Mutating a minibinder against a CoA-binding domain

The target is a CoA-binding domain-containing protein from the TACK group, or possibly one domain of it, with the sequence: MVEVGKVAEDLRPFFEPSSIAVVGASRHVNKAGHVIFKNLAENKRKGLLRAELYPVNPKAKSILGFDCYPSLRRVPGPVELVVIVVPARLVPEIMRDAARKEARAIIIISPGFSEVGNHELEAAVVRIGRDAGMRILGPNCVGVFDP

The starting design is an 80-residue minibinder with the sequence: QARLRFDRKRYSARGRSILRLWDNIEENLEKIANLKDDDDGDDDKEDKKEYKKEAKYMLKNVKKWRKAFERELEKLLKSQ

Structure prediction before any mutation:
């Protein structure tokens, strides 16, 4: 029987992360990475999101008043939750960076996996997360680990 | 103990907060998916077409993940 406390602690980074990195955050108003980061930033300004919030994008120095980092590895503090909004073929590299950063939870919003026939790429993402002990929601998630 | 700190009220409050965040994200992704093609001379109409396509796919993914997340949260709340 799985301990409820252990399951809750494994899921906590999705519910109440202390820190969030948005990989693929963008200043371009028509990009999904802008929409996602702007929403998180607005909720933080309203006091509805208490997590530290880090935009990650090698092409920007700041986004919506937040210092922007060129990679997850350059983020100066801990990152519990990583939200990924980059093209699908870049996601495995980002997953490896998240593992090095010791992230606990991953949300993959990026399209371009098994829903378009890229089963090999999807399997690679799942394998990286499993090997590093990270919990994943997406890209076709049906639970904590597996799309 | 981490197990003893788990309680239904705290867990429910955390779950509701994260669900509201995803509601807002879905709404804003939908705005991109429905961008009008007749806008005011944006620099690249082909880029806008791609942004709309991406937003539609990402919105589908967010809806799938949100449903999966809601089910996991409900299981935990009911098991307590």
């Amino acid at each position: 029987m799985v301990e409820v406390g252990k399951v809750a602690e494994d899921l906590r980074p999705f519910f109440e992360p202390s820190s969030i990195a948005v990989v693929g955050a963008s200043r371009h108003v028509n990009k999904a990475g802008h929409v996602i980061f702007k929403n998180l930033a607005e909720n933080k300004r309203k006091g509805l999101l208490r997590a530290e919030l880090y935009p990650v994008n090698p092409k920007a120095k700041s986004i919506l008043g937040f210092d922007c980092y060129p990679s997850l590895r350059r983020v100066p503090g801990p990152v519990e939750l990583v939200v990924i909004v980059v093209p699908a073929r870049l996601v495995p590299e980002i997953m490896r960076d998240a593992a090095r950063k010791e992230a606990r939870a991953i949300i993959i919003i990026s399209p371009g996996f098994s829903e378009v026939g890229n089963h090999e790429l999807e399997a690679a993402v799942v394998r990286i997360g499993r090997d590093a002990g990270m919990r994943i929601l997406g890209p076709n998630c049906v639970g904590v680990f597996d799309p | 103990q981490a197990r003893l700190r788990f309680d239904r009220k705290r867990y429910s409050a955390r779950g509701r907060s994260i669900l509201r965040l995803w509601d807002n994200i879905e709404e804003n992704l939908e705005k991109i998916a429905n961008l009008k093609d007749d806008d005011d001379g944006d620099d690249d109409k082909e880029d806008k077409k791609e942004y709309k396509k991406e937003a539609k796919y990402m919105l589908k993914n967010v809806k799938k993940w949100r449903k999966a997340f809601e089910r996991e949260l409900e299981k935990l709340l009911k098991s307590q």

The site on the target spans helical residues such as L11, F14, F15, A32 and I36, strand residues such as I107 and L137, and loops around N30, P111 and N140. The binder has two helices joined by a loop, and at the outset it cannot be placed reliably on the target. All structures and binding outcomes here come from computation rather than measurement. Each variant is made from, and compared with, the best design so far, called the parent. Mutations always refer to the binder.

1. Computed against the parent, I32→S + A68→I is negative for binding. Helix 1 trades a hydrophobic side chain for a small polar one, while helix 2 gains branched bulk. Neither design has a dependable position on the target, so contacts cannot explain the decline. The starting design remains the parent.

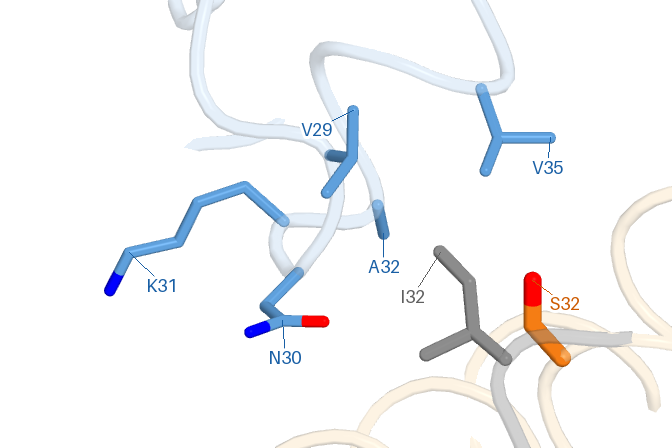
I32→S beside target N30, K31 and A32, with the old side chain in gray, the new one in orange and target residues in blue. The close-ups each come from a single predicted structure, whose polar contacts are dashed; the text counts only contacts that most of the models share.

2. The A2→K + L35→F variant looks, in prediction, like neither a better nor a worse binder than the parent. It adds a positive charge near the N-terminus and an aromatic ring in the loop. The binding mode stays unresolved, and neither mutation is kept.

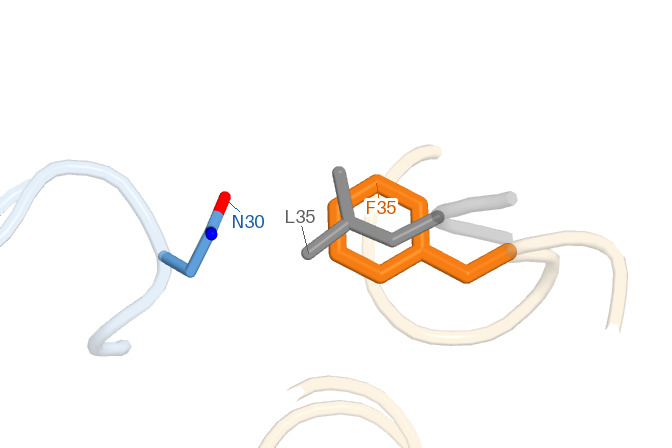
L35→F beside target N30.

3. Y51→N + E72→D yields a binder predicted to grip the target less firmly than the parent does. Both mutations shorten side chains on helix 2, the first removing a ring and the second preserving the charge. With no reliable complex to inspect, the cause is unknown, and the pair is dropped.

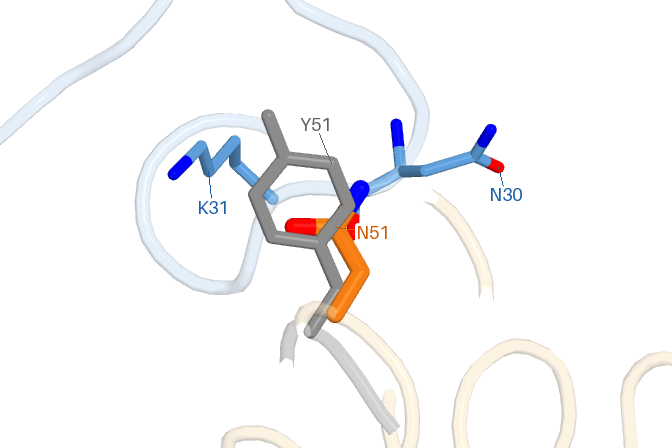
Y51→N near target N30 and K31.

4. The modelled binding of the R3→S + W22→K variant underperforms that of the parent. Helix 1 loses an arginine and exchanges its large indole ring for a charged chain. Losing hydrophobic surface is a plausible cost, but placement is still too uncertain to confirm it. The parent stands.

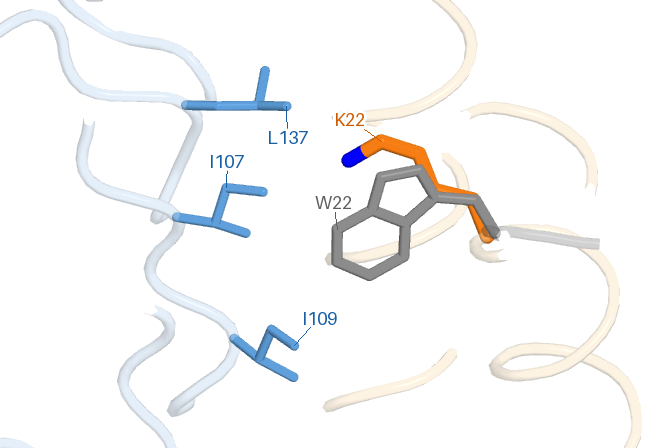
W22→K near target I107, I109 and L137.

5. Predicted binding strength for R14→Y + G15→L seems level with that of the parent. Helix 1 becomes more hydrophobic, and leucine generally suits a helix better than glycine does, yet no definite interface emerges. The mutations are not retained.

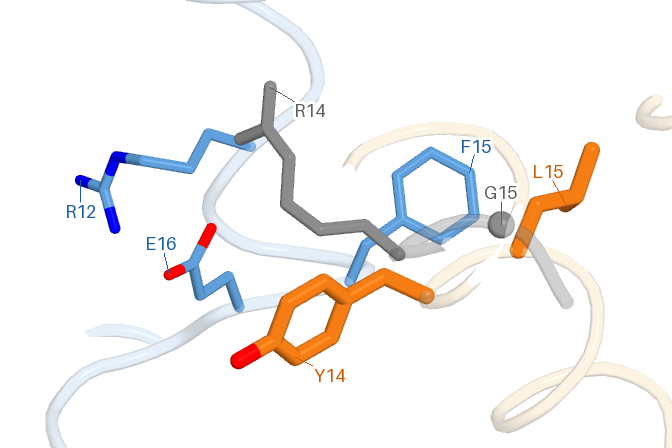
R14→Y + G15→L near target R12, F15 and E16.

6. Y51→K + F69→H computes as negative for binding relative to the parent. On helix 2, one aromatic residue becomes charged and another becomes a more polar ring. The complex remains undefined, although this is the second setback to involve removing binder Y51. The starting design is still the parent.

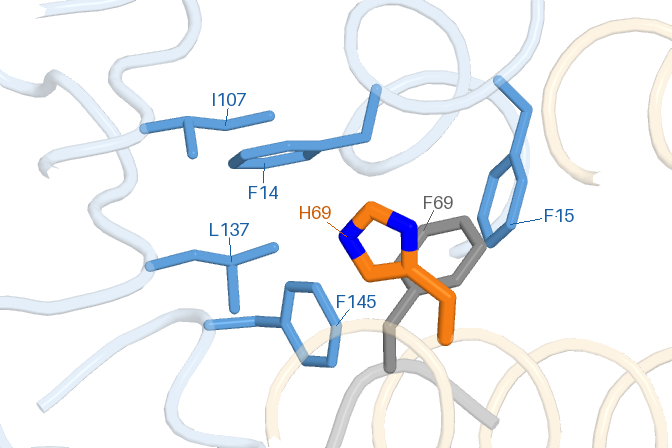
F69→H among target F14, F15, I107, L137 and F145.

7. The Y11→F + I18→M variant is predicted to be a better binder than the parent. A credible complex now appears, in which both new side chains, two turns apart on helix 1, rest against target F15. Removing the tyrosine hydroxyl may avoid burying a polar group, and flexible methionine may fit around the target's ring more readily than branched isoleucine. Their shares cannot be separated, and both pass into the new parent.

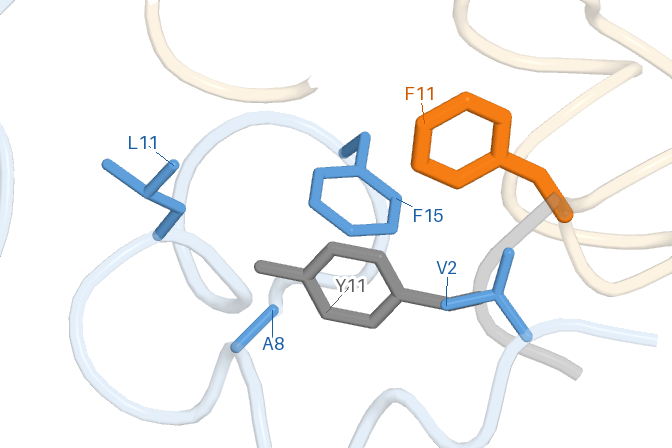
Y11→F near target A8, L11 and F15.

8. S17→V + I25→D gives a binder expected to hold the target less firmly than the parent does. In the parent's helix 1, S17 only grazes target L48, whereas I25 lies against target I36 and N39. The variant loses its defined placement. A carboxylate facing the hydrocarbon of target I36 is the likelier cause, though that is an inference, and neither mutation is kept.

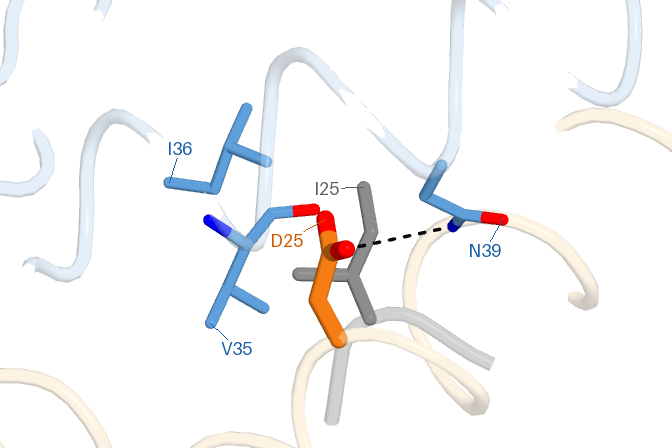
I25→D facing target V35, I36 and N39.

9. In predicted binding, I25→N + E54→M underperforms the parent by a wide margin. Binder I25 is again taken from target I36 and N39, while E54, on helix 2, had only a marginal contact with target K31. The complex again becomes uncertain. Since asparagine is neutral, the trouble at position 25 may be polarity in general, although losing the glutamate could also contribute. The pair is discarded.

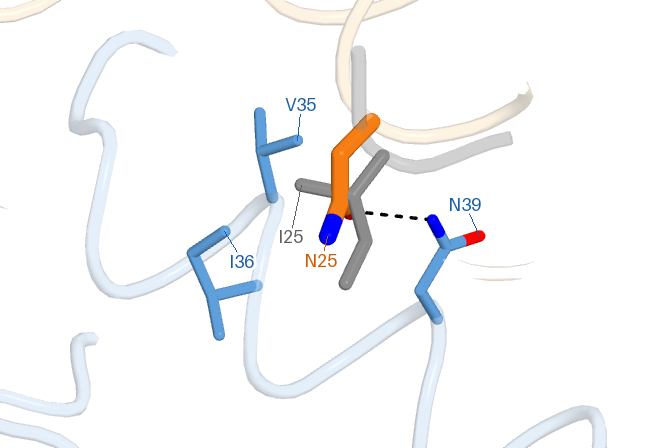
I25→N facing target V35, I36 and N39.

10. Modelled binding strength for Y57→V + F69→M is far higher than for the parent. On helix 2, Y57 lay against target S110, P111 and E115 and hydrogen-bonded to target E115 and N140; valine keeps only the packing on P111. M69 retains the phenylalanine's contacts with target F14, F15 and L137, but not L11. On helix 1, F11 now reaches target R12 and M18 reaches target P17, while binder S12 loses a hydrogen bond to target E16 and binder L73 leaves target L11.

A large gain despite lost hydrogen bonds suggests that a smaller side chain and a more pliable one let the helices seat better, though the contacts do not establish this. Both mutations are carried forward.

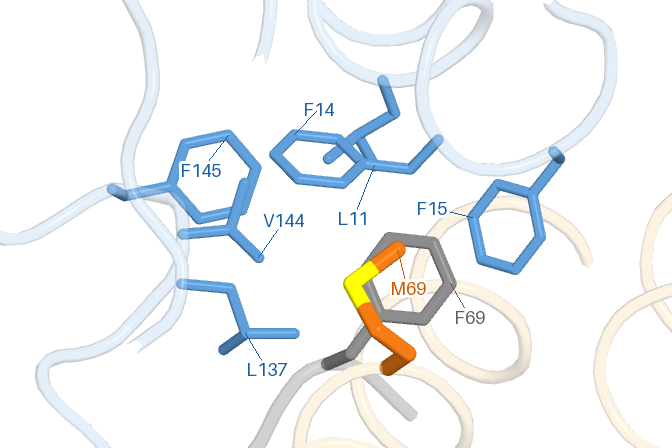
F69→M among target L11, F14, F15, L137 and F145.

11. Computed against this parent, Q1→S + L35→M is positive for binding. Position 1 makes no lasting contact before or after. In the binder's loop, leucine merely brushed target N30, whereas methionine packs against it, perhaps through its longer reach. Binder W22 also gains target V83, and binder W65 exchanges packing on target I107 for a hydrogen bond to the backbone of target I108. M35 is the more plausible contributor, but it is not tested alone. This variant becomes the parent.

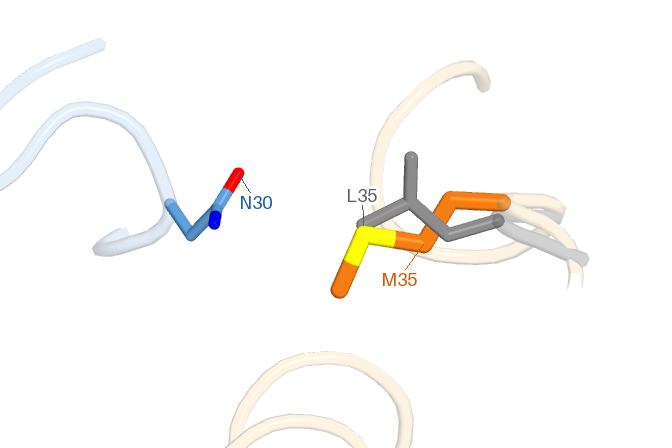
L35→M beside target N30.

12. The L4→I + Q80→K variant looks about as good a binder as the parent in prediction. Position 4, on helix 1, has no persistent target contact with either side chain, and the C-terminal residue just shifts its faint contact from target V4 to target M1. Both seem peripheral to the interface, and the parent is unchanged.

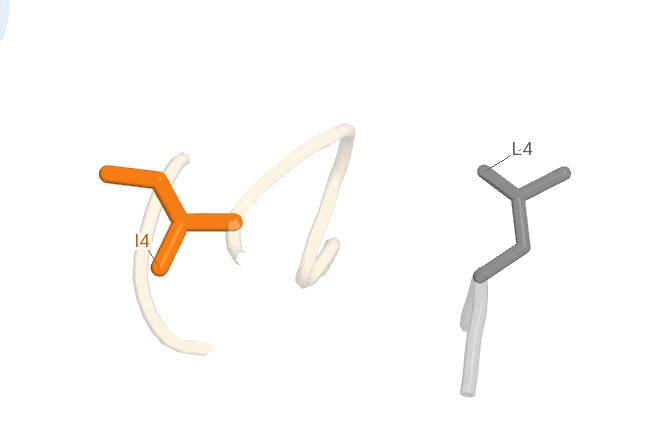
L4→I, with the old binder laid onto the new pose and no target residue close enough to draw.

13. I25→V + S79→L yields a binder predicted to grip the target just as firmly as the parent does. Valine preserves the packing on target I36 and N39, consistent with a need for nonpolar character here. L79, at the end of helix 2, turns a slight contact with target V4 into packing on target V4 and V7, and binder F6 and F11 add contacts along the same target helix. However, binder W22 leaves target V83 and I107, and binder W65 loses its hydrogen bond. The gains and losses may cancel, and the variant is not adopted.

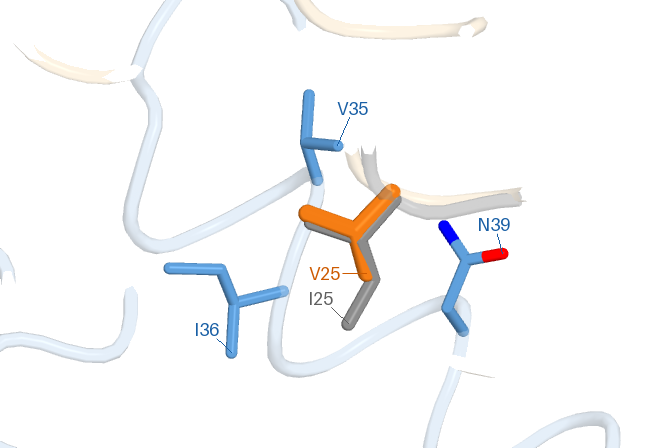
I25→V facing target V35, I36 and N39.

14. The computed binding of F11→I + I25→T falls far short of the parent's. Binder F11 lay on target R12 and F15; isoleucine touches target A8 and R12 but misses the F15 ring. T25 hydrogen-bonds to target N39 and gives up the packing on I36 and N39. Along helix 1, M18, L21 and W22 lose target P17, L40 and V83 respectively, and new contacts elsewhere do not compensate. Threonine is close to valine in shape, so the contrast with variant 13 fits a penalty for polarity, but F11→I may account for much of the drop. Both are rejected.

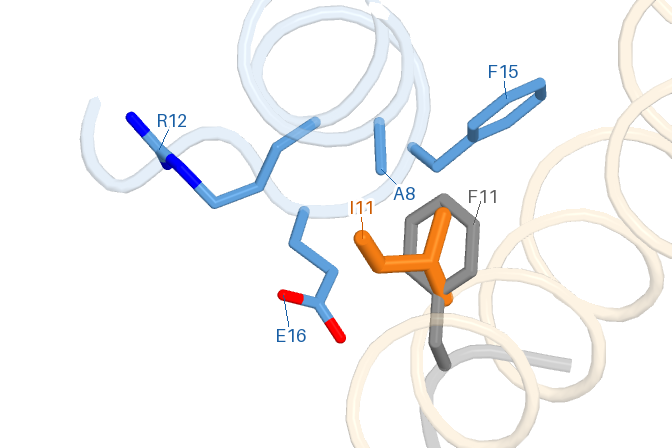
F11→I near target A8, R12, F15 and E16.

15. Binding strength for V57→S + W65→L is predicted to be level with that of the parent. Serine still sits against target P111. On the same helix, W65 hydrogen-bonded to the backbone of target I108 and covered target L137, G138, P139 and N140, whereas leucine packs on target I107 and L137. Binder W22 also loses target V83. Hydrophobic contact with these strands seems able to stand in for the indole's wider interactions. The parent is retained.

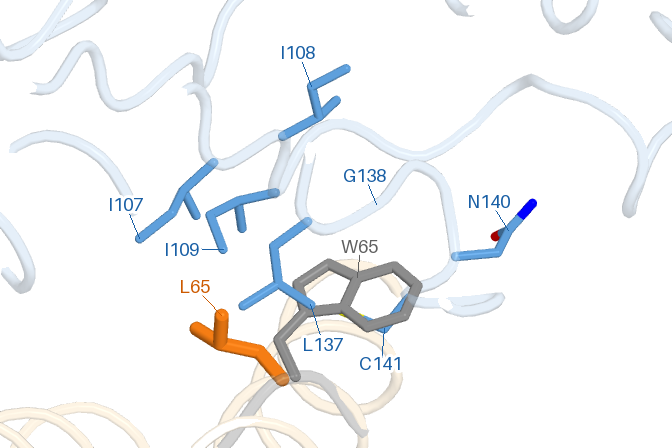
W65→L near target I107, I108, L137, G138 and N140.

16. Computed against the parent, Y51→F + A68→S is strongly negative for binding. Binder Y51 packed on target N30 and K31, and phenylalanine extends this to target V29 and V35. Meanwhile binder L29 loses target A32 and V35, and binder I32 loses target N30. S68 gives up alanine's light contact with target L137 and F145. The ring may be displacing helix 1, or serine may suit helix 2 and its nonpolar surroundings poorly. Neither mutation is kept.

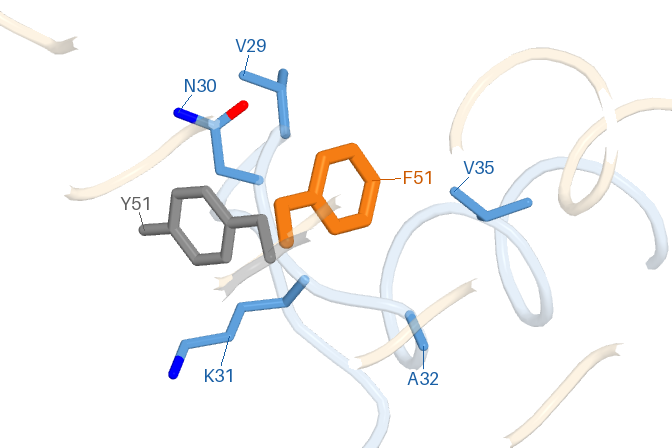
Y51→F near target V29, N30, K31, A32 and V35.

17. The F11→I + S17→D variant is modelled as a much worse binder than the parent. Isoleucine loses the ring's contacts with target R12 and F15 and forms no stable replacement, while aspartate, like serine, only skims target L48. Binder W22 leaves target V83 and I107, and binder W65 trades its hydrogen bond for packing on target I107 and I109. A second large decline involving F11→I points to the value of the ring, although aspartate is not cleared. The parent stands.

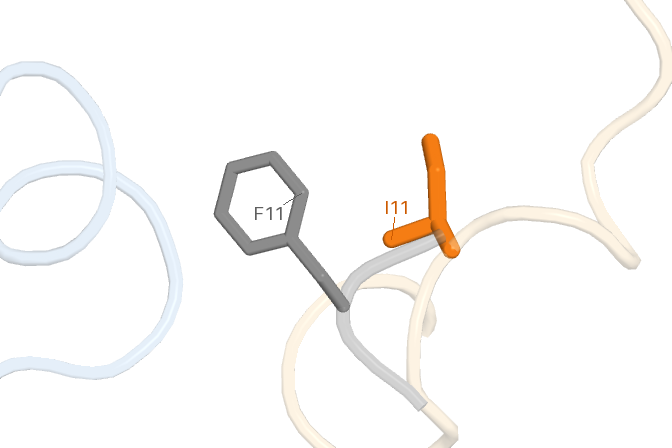
F11→I, with the old binder laid onto the new pose and no target residue within drawing range.

18. R14→K + E54→D produces a binder expected to grip the target less firmly than the parent does. Lysine still lies against target E16 but loses arginine's salt bridge to it, while remaining near the like charge of target R50. Aspartate, apparently too short, loses the hydrogen bond from binder E54 to the backbone of target A32. Binder W65 loses its own hydrogen bond, and binder L76 leaves target L11. Preserving charge seems insufficient when reach and geometry change, and the pair is dropped.

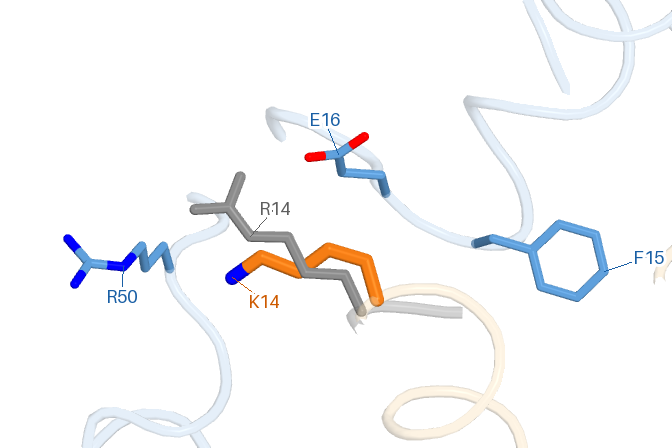
R14→K near target F15, E16 and R50.

19. The predicted binding of L29→S + E54→R underperforms the parent's severely. Serine removes the helix 1 leucine that covered target A32 and V35. Arginine replaces the glutamate that bonded to the backbone of target A32, and it cannot accept a hydrogen bond as a carboxylate does. No reliable placement survives, so either loss could be responsible. The mutations are not carried forward.

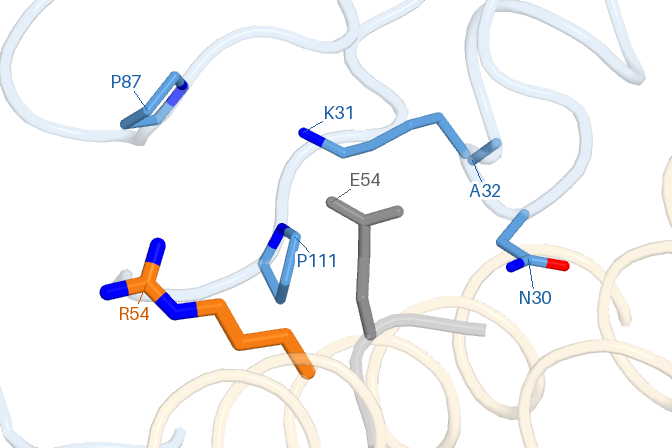
E54→R near target N30, K31, A32 and P111.

The best design overall is variant 11, which carries Q1→S + Y11→F + I18→M + L35→M + Y57→V + F69→M. It has a confidently modelled interface and is predicted to bind far better than the starting design. Its sequence is: SARLRFDRKRFSARGRSMLRLWDNIEENLEKIANMKDDDDGDDDKEDKKEYKKEAKVMLKNVKKWRKAMERELEKLLKSQ

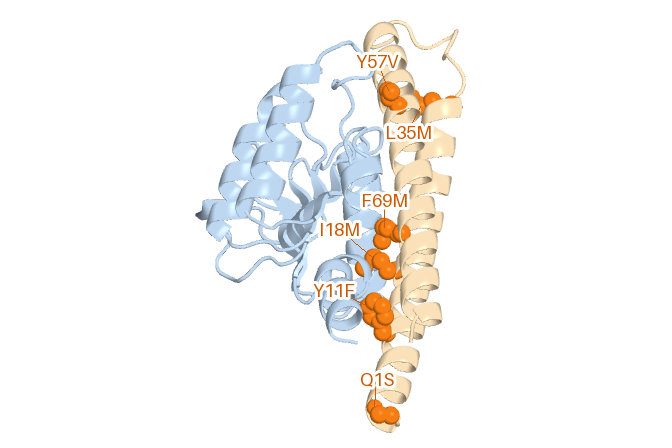
The whole final complex, with the target in pale blue, the binder in pale orange and side chains that differ from the start as orange spheres.

The predictions favor a largely hydrophobic interface shared between both binder helices, with the caution that every mutation was tested in a pair. Target F15 is a focal point, met by binder F11, M18, M69 and L73. Phenylalanine is preferred at position 11, and flexible methionines at 18 and 69. Binder W22 and W65 cover the target's strands, though leucine is tolerated at 65, and a small residue at 57 suffices against target P111.

Along the target helix bearing A32, V35 and I36, the predictions favor isoleucine or valine at binder position 25 and leucine at 29. Binder I32, M35 and Y51 gather around target N30, and every variant replacing Y51 fares worse. Among polar residues, binder E54 is best left to bond with the backbone of target A32, and binder R14 to pair with target E16.

The changes to avoid, by the same predictions, are polar side chains at binder positions 22, 25, 29, 32 and 69, isoleucine at 11, and replacement of Y51, E54 or A68. Extra contacts near the binder's termini bring no evident benefit, and a new contact appears to be worth little if it unseats the packing already in place.